The target is an N-6 DNA methylase from Intestinibacter sp., possibly one domain of it, and the binder is a nanobody, numbered sequentially along the chain shown.

Target: MKLSEEVKNKIIEILDSQEFKSNLYEGLTEEKRKELGQFYTPGKLCIQMIEKFDCDSLSNKNILDPTCGSGNLLIACLIAGADSDKLFGNEYDSIAVDLCRKRLNRCCDILNKPHIKDYQIHQGNALGKWCLTDFSEEYLTKFDPQYIDDENYINNKQKQVSLF

Starting nanobody: QVQLQESGGGLVQAGGSLRLSCAASGNITSLSIMGWYRQAPGKEREFVAGINRGGSAKYADSVKGRFTISRDNAKNTVYLQMNSLKPEDTAVYYCAVANIDVDGLIITQIYWGQGTQVTVSS

Here is the predicted structure of the unmutated complex.
Amino acid sequence: MKLSEEVKNKIIEILDSQEFKSNLYEGLTEEKRKELGQFYTPGKLCIQMIEKFDCDSLSNKNILDPTCGSGNLLIACLIAGADSDKLFGNEYDSIAVDLCRKRLNRCCDILNKPHIKDYQIHQGNALGKWCLTDFSEEYLTKFDPQYIDDENYINNKQKQVSLF
Amino acid sequence: QVQLQESGGGLVQAGGSLRLSCAASGNITSLSIMGWYRQAPGKEREFVAGINRGGSAKYADSVKGRFTISRDNAKNTVYLQMNSLKPEDTAVYYCAVANIDVDGLIITQIYWGQGTQVTVSS
Repeated sequence: MKLSEEVKNKIIEILDSQEFKSNLYEGLTEEKRKELGQFYTPGKLCIQMIEKFDCDSLSNKNILDPTCGSGNLLIACLIAGADSDKLFGNEYDSIAVDLCRKRLNRCCDILNKPHIKDYQIHQGNALGKWCLTDFSEEYLTKFDPQYIDDENYINNKQKQVSLF
Repeated sequence: QVQLQESGGGLVQAGGSLRLSCAASGNITSLSIMGWYRQAPGKEREFVAGINRGGSAKYADSVKGRFTISRDNAKNTVYLQMNSLKPEDTAVYYCAVANIDVDGLIITQIYWGQGTQVTVSS
């Protein structure tokens, strides 16, 4: 899909802002800040990842980041027009999960969108069981990889990490 | 865009059988999941059965052992064989397709059929 220049500029502006980049990390050790910063996806990379999808809009789509970290790609999706009640993430690190919820909700405030529910950001293993047999939104926090072909899913995730 | 055409509903006596079909047309992804939901009067829509492209299926507890889901990938058609029908199975049955696109994110678009009535008389 093609994002407008206005939307691309907003993604970069928000993700590079002091509030989203450093202020939400206050109270963490220097080691933890460095660790989380190593996995901070830049706004330009988030734009490239979104534009790879063959769709006209992110509205009315269920969107999952199975290793969401502190939420940069989900935030970019929200700015690009995704519905806040249809965004989901999975992350093992409990501190990153808490940051992801807070940062998404702050972005919701900026965009005048409803806050996410806590269950939308799940703490768990990225390679654990996933349940996609239910077509309802409450089941998208659990995935069964047997319904997505585990090898294709893992290979696609590894390819994406290796490119960046 | 995915369009769904359901067929096979009707009236049947308790203990009888029906076979539902749903043909999907349009852009169906390689990771699509096809399935069935139902909605009885005064109740919320509930999951019945789902099947992935590889043929792995899941069922609601209330239909396990009585219903069988199957899929023909060449025709993009999903089937629901309903045996040992009970009055409690009376509902509108909806075909659903989840198109799944994976490239670092998992993006799912769910498409719904118009529904087909199943009525099980005692």

All structures and binding outcomes here are computed, inferred from a structure prediction model's view of the interface rather than measured.

The first mutant combines M34Y in CDR1 with I107F and T108Q in CDR3, and is predicted to diminish binding severely. In the starting design, Met34 has no steady contact with the target. Ile107 sits against the target's Phe53, Lys61 and Ile63, while Thr108 pairs backbone to backbone with Asn62. The mutant's predicted placement is too uncertain to give new contacts. A plausible reason is size, since a phenylalanine ring may not fit where a branched isoleucine did. The starting design remains the running best.

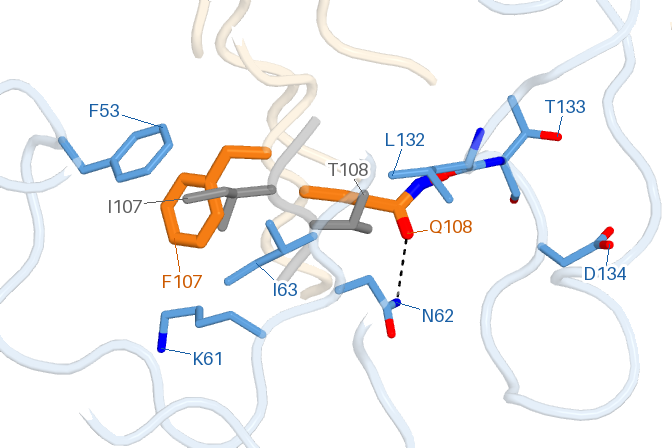
Close-up of I107F and T108Q near target residues Phe53, Lys61, Asn62 and Ile63, with the old side chains gray, the new ones orange and the target's residues blue. Here and below, any dashes link polar atoms that lie close in one sampled model; the text follows the consensus of the predictions, so the two can differ.

The next mutant brings three CDR3 mutations, D103T, L105F and I110S, and is also predicted to diminish binding by a large margin. Before the change, Asp103 touches the target's Lys52 and Phe53, Leu105 nestles among Phe53, Ile63, Asp65 and Leu73, and Ile110 rests on Phe135. No reliable pose emerges afterward, so the fate of these contacts is unknown. Serine at 110 is small and polar, which probably suits Phe135 less well than isoleucine does. The running best is unchanged.

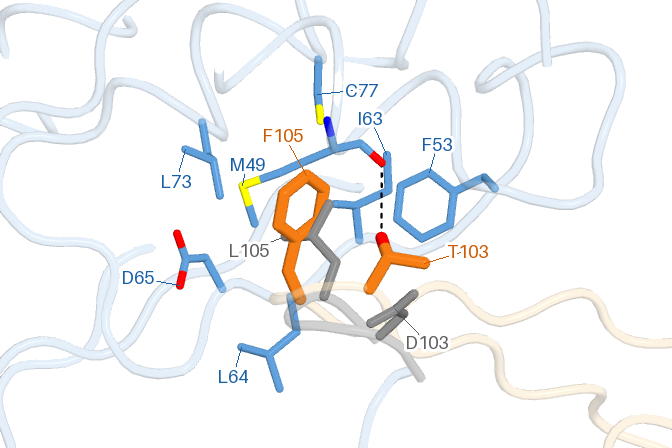
Close-up of L105F and D103T near target residues Phe53, Ile63, Asp65 and Leu73.

I33E in CDR1 joins V102L and I106Y in CDR3, and this mutant is predicted to diminish binding greatly. In the running best, Ile33 lies against the target's Leu132 and Tyr147, and Val102 against Tyr153. Ile106 contacts Leu64 and Tyr153, and its backbone pairs with that of Leu64. The model cannot place the mutant with confidence. One likely problem is the glutamate, which brings a negative charge to a spot where a greasy side chain met greasy and aromatic neighbors. The design is not carried forward.

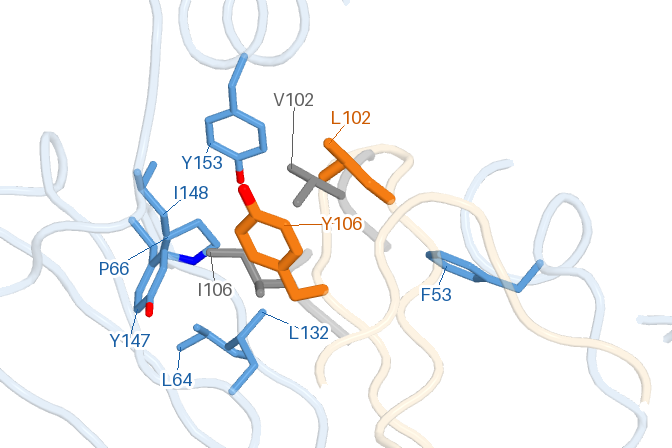
Close-up of I106Y and V102L near target residues Leu64, Leu132, Tyr147 and Tyr153.

K58N in CDR2 comes with D101Y and G104S in CDR3, and the mutant is predicted to boost binding. The gain comes despite a real loss: Lys58 had a salt bridge with the target's Asp144, a backbone hydrogen bond to Tyr147 and contact with both residues, whereas Asn58 only grazes Asp144. On CDR3, Asp101 touched Phe53 alone, while Tyr101 covers Phe53, Asp54 and Cys55. Ser104 gains contact with Met49, and the backbone hydrogen bond at 104 moves from Gln160 to Tyr153 as the pose shifts. The broad aromatic ring of Tyr101 may contribute, but the three mutations are not separated. This mutant becomes the running best.

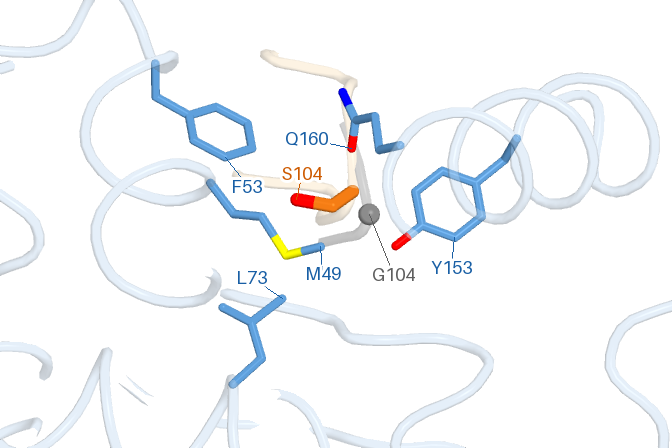
Close-up of G104S near target residues Met49, Phe53, Tyr153 and Gln160.

A98T and D103G, both in CDR3, are made together, and the pair is predicted to boost binding. The contacts do not explain why. Ala98 had rested on the target's Phe143, and Thr98 has no steady contact. Asp103 had packed against Phe53 and hydrogen-bonded to Gln160, yet Gly103 makes only a slight touch on Phe53. The pose shifts as well. Glycine is flexible, so it may let the loop settle more comfortably, though that is only an inference. The mutant is the new running best.

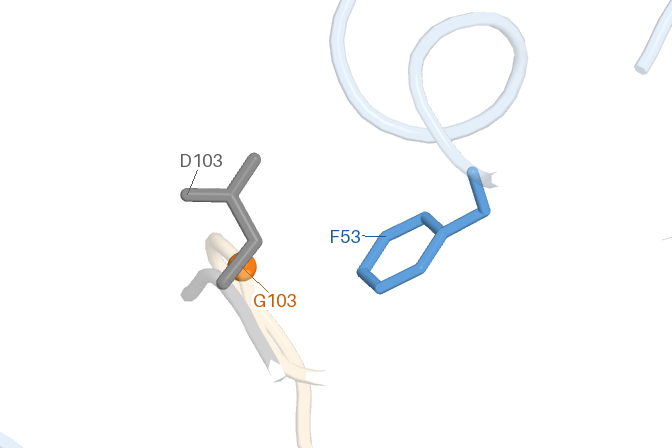
Close-up of D103G near target residue Phe53, with the old binder laid onto the new pose.

Y101V, V102L and T108S all fall in CDR3, and together they are predicted to diminish binding sharply. Tyr101 had covered the target's Phe53, Asp54 and Cys55, but Val101 reaches only Phe53. Leu102 gains contact with Tyr153, where Val102 had merely brushed Phe53, and Ser108 keeps the backbone pairing with Asn62. The pose shifts too. The clearest loss is at 101, where a small aliphatic side chain probably covers less of the target than a tyrosine. The running best stays in place.

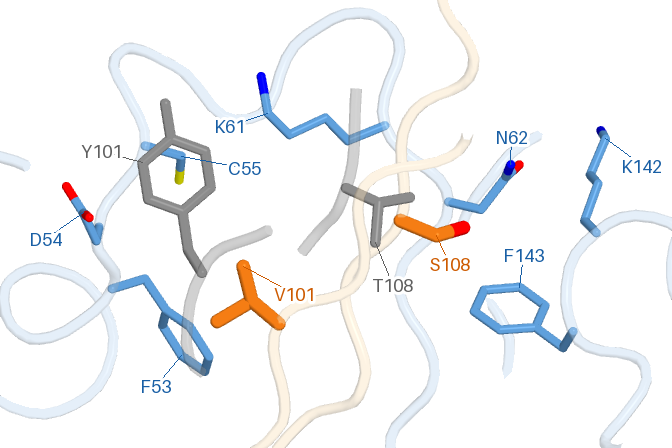
Close-up of T108S and Y101V near target residues Phe53, Asp54, Cys55 and Asn62.

I33E returns, now with Y101L and L105V in CDR3, and the mutant is predicted to diminish binding heavily. The glutamate does find partners: its side chain hydrogen-bonds to the target's Ser162 and to the backbone of Leu163, where Ile33 had no steady contact. Meanwhile Leu101 loses all of Tyr101's contacts, and Val105 keeps Phe53 and Ile63 but gives up Asp65 and Leu73. The binder also sits differently. The new polar contacts apparently do not make up for the lost packing. The running best is kept.

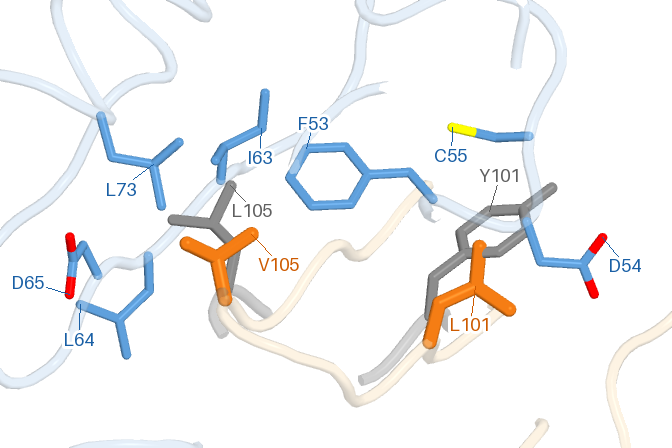
Close-up of L105V and Y101L near target residues Phe53, Asp54, Cys55, Ile63, Asp65 and Leu73.

S32N in CDR1, A57T in CDR2 and I110T in CDR3 make up the next mutant, which is predicted to boost binding. None of the three positions holds steady contact with the target before or after, so direct contacts cannot account for the gain. The pose does shift. An indirect effect is possible, for example through threonine being more at ease than isoleucine at a position not buried against the target, but nothing here confirms it. This mutant becomes the running best.

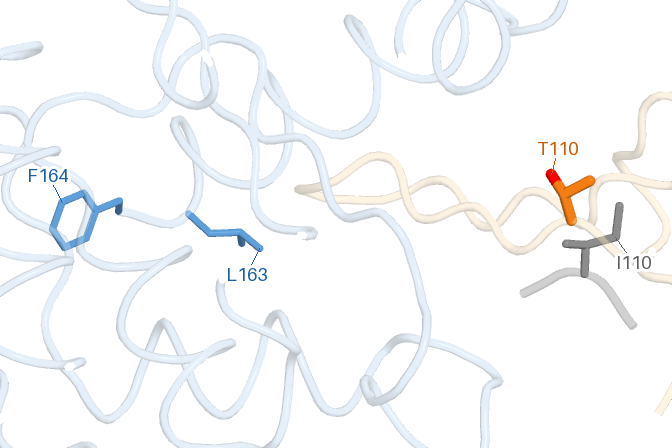
Close-up of I110T near target residues Leu163 and Phe164.

Y101E, S104E and I107Y change three CDR3 positions, and the mutant is predicted to diminish binding drastically. In the running best, Tyr101 covers the target's Phe53, Asp54 and Cys55. Ser104 touches Met49 and has a backbone hydrogen bond to Lys157, and Ile107 packs against Phe53, Lys61 and Ile63. The mutant yields no dependable pose. Glutamate at 101 would likely be unwelcome, since it replaces an aromatic ring with a negative charge close to Asp54. The running best does not change.

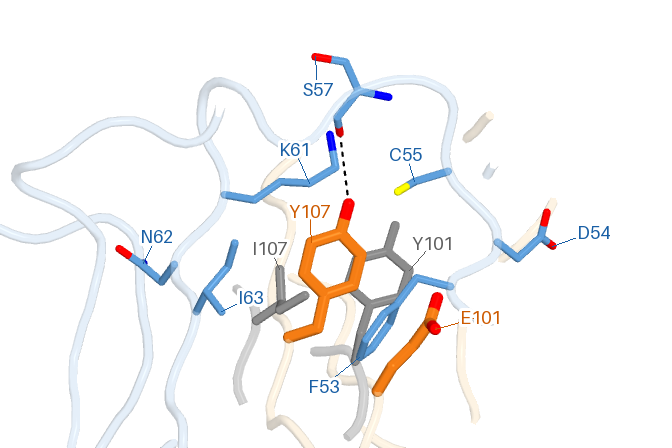
Close-up of I107Y and Y101E near target residues Phe53, Asp54, Cys55, Lys61 and Ile63.

L105F and I106F place two neighboring phenylalanines in CDR3, and the mutant is predicted to diminish binding. Phe105 actually gains neighbors, adding the target's Met49, Ile50 and Cys77 to those Leu105 had. Phe106 keeps its backbone pairing with Leu64 but exchanges Tyr153 for Leu132. Elsewhere, Asn58 loses Gln146, Val102 loses Tyr153 and Ile107 loses Ile63. The bulky rings may push the loop out of its best position, so that local gains cost contacts farther away. The mutant is set aside.

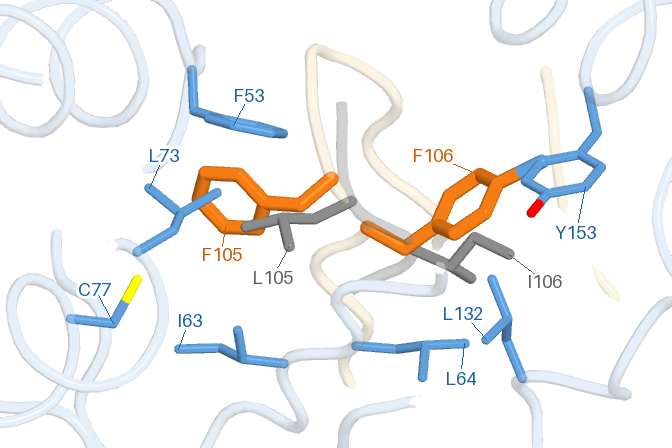
Close-up of L105F and I106F near target residues Phe53, Ile63, Leu64, Leu73, Cys77, Leu132 and Tyr153.

G103S, I107M and T108E also lie in CDR3, and this combination is predicted to diminish binding strongly. Ser103 packs on the target's Phe53, which Gly103 had barely met. Met107 swaps Lys61 for Leu58. Glu108 keeps the backbone pairing with Asn62 and adds a side-chain hydrogen bond to it, but loses Phe143. Tyr101 gains Lys61, while Asn58 loses Gln146. These modest exchanges do not explain so large a drop, though methionine's floppy chain may fill its space less firmly than isoleucine. The running best holds.

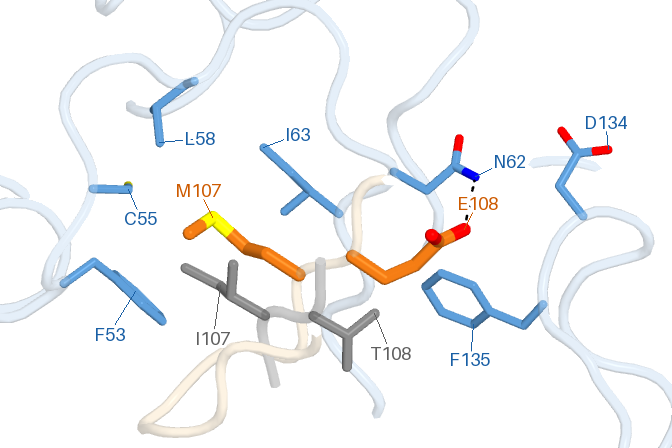
Close-up of I107M and T108E near target residues Phe53, Leu58, Asn62 and Ile63.

I33W in CDR1 accompanies G103T and I107V in CDR3, and the mutant is predicted to diminish binding. Val107 retains all of isoleucine's contacts, with the target's Phe53, Lys61 and Ile63, and Thr103 packs on Phe53 more fully than Gly103 did. Trp33, however, loses the contact that Ile33 made with Tyr147. Tryptophan may simply be too large to settle there, although the other two mutations could share the blame. The running best carries on.

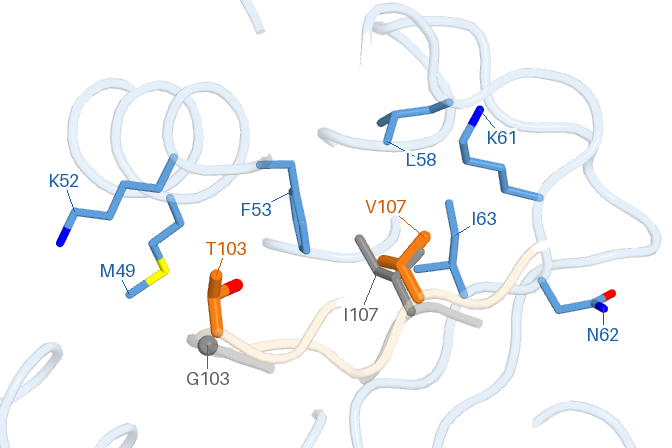
Close-up of I107V and G103T near target residues Lys52, Phe53, Lys61 and Ile63.

V102D, L105F and T108I meet in one CDR3 mutant, which is predicted to diminish binding very substantially. In the running best, Val102 lies against the target's Tyr153, Leu105 packs among Phe53, Ile63, Asp65 and Leu73, and Thr108 pairs with the backbone of Asn62 while touching Phe143. No trustworthy pose is available for the mutant. Aspartate at 102 probably hurts by putting a charge where a small greasy side chain met an aromatic ring. The running best remains.

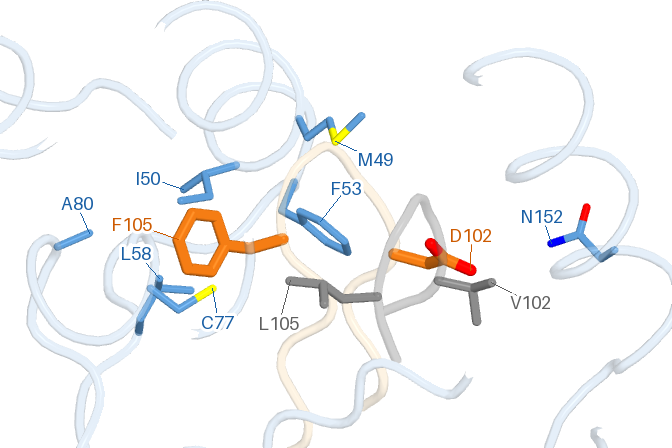
Close-up of L105F and V102D near target residues Met49, Ile50, Phe53 and Cys77, with the mutant laid onto the earlier design's pose.

I33F in CDR1 is combined with Y101D and L105I in CDR3, and the mutant is predicted to diminish binding. Asp101 keeps the target's Phe53 and forms a side-chain hydrogen bond to the backbone of Asp54, but loses Cys55. Ile105 trades Ile63 for Leu64, and Phe33 loses Tyr147. As the pose shifts, Asn58 lets go of Gln146, and both Val102 and Ile106 part from Tyr153. Replacing tyrosine with the much smaller aspartate likely sacrifices useful aromatic surface. The running best is not replaced.

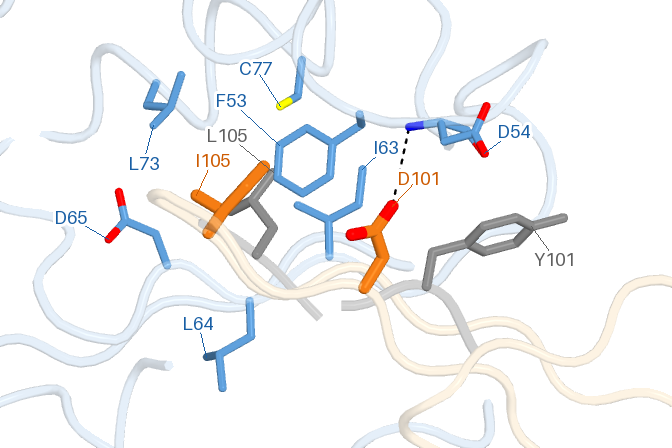
Close-up of L105I and Y101D near target residues Phe53, Asp54, Ile63, Leu64, Asp65 and Leu73.

I33L in CDR1 appears with S104V and L105Q in CDR3, and the mutant is predicted to diminish binding profoundly. Leu33 preserves the contact with the target's Tyr147. Val104 touches Met49 and Leu73 but loses the backbone hydrogen bond to Lys157. Gln105 still meets Phe53, Asp65 and Leu73, with Leu64 in place of Ile63. Asn58 loses Gln146, and Thr108 loses Phe143. The polar glutamine is probably a poor match for this largely greasy pocket. The running best stands.

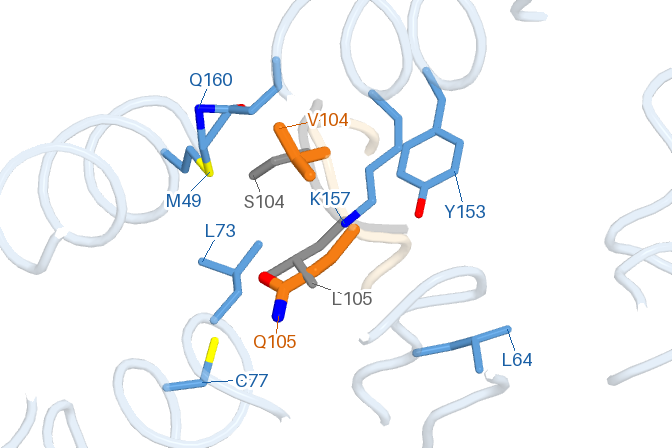
Close-up of L105Q and S104V near target residues Met49, Leu64, Leu73, Cys77 and Lys157.

The overall best is therefore the mutant that added S32N, A57T and I110T to the earlier K58N, D101Y, G104S, A98T and D103G. It is predicted to bind far better than the starting design, with moderate confidence in its modelled interface.

Best design: QVQLQESGGGLVQAGGSLRLSCAASGNITSLNIMGWYRQAPGKEREFVAGINRGGSTNYADSVKGRFTISRDNAKNTVYLQMNSLKPEDTAVYYCAVTNIYVGSLIITQTYWGQGTQVTVSS

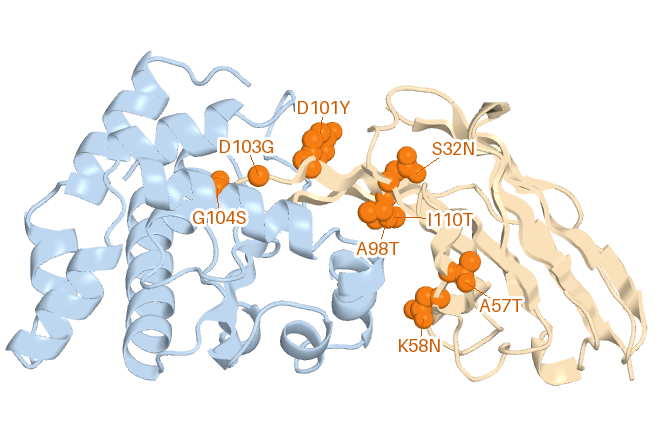
The whole complex, with the target in pale blue, the binder in pale orange and the side chains that differ from the start as orange spheres.

What the predictions favor is a CDR3 that lies along the target's strand from Asn62 to Asp65, greasy where it packs. Every mutant carried several mutations, so each lesson below is a tendency, not an isolated effect.

Leucine at 105 is the center, set among Phe53, Ile63, Asp65 and Leu73; phenylalanine, valine, isoleucine and glutamine there appear only in weaker mutants. Isoleucine suits 106 and 107, where larger aromatics never accompany a gain, nor do methionine or valine at 107. Threonine at 108 pairs with Asn62 through its backbone, and none of its four replacements comes with an improvement, even when that pairing survives.

At the edge, position 101 favors tyrosine over small aliphatic or acidic side chains, to cover Phe53, Asp54 and Cys55. Small residues do best nearby: valine at 102 against Tyr153, glycine at 103 and serine at 104 beside Met49. In CDR1, isoleucine at 33 meets Tyr147, and no substitute tried there comes with a gain. In CDR2, asparagine at 58 is accepted despite the lost salt bridge.

The things to avoid are negative charge at 33, 101, 102 or 104, extra bulk in the core of CDR3, and the assumption that more contacts mean stronger predicted binding.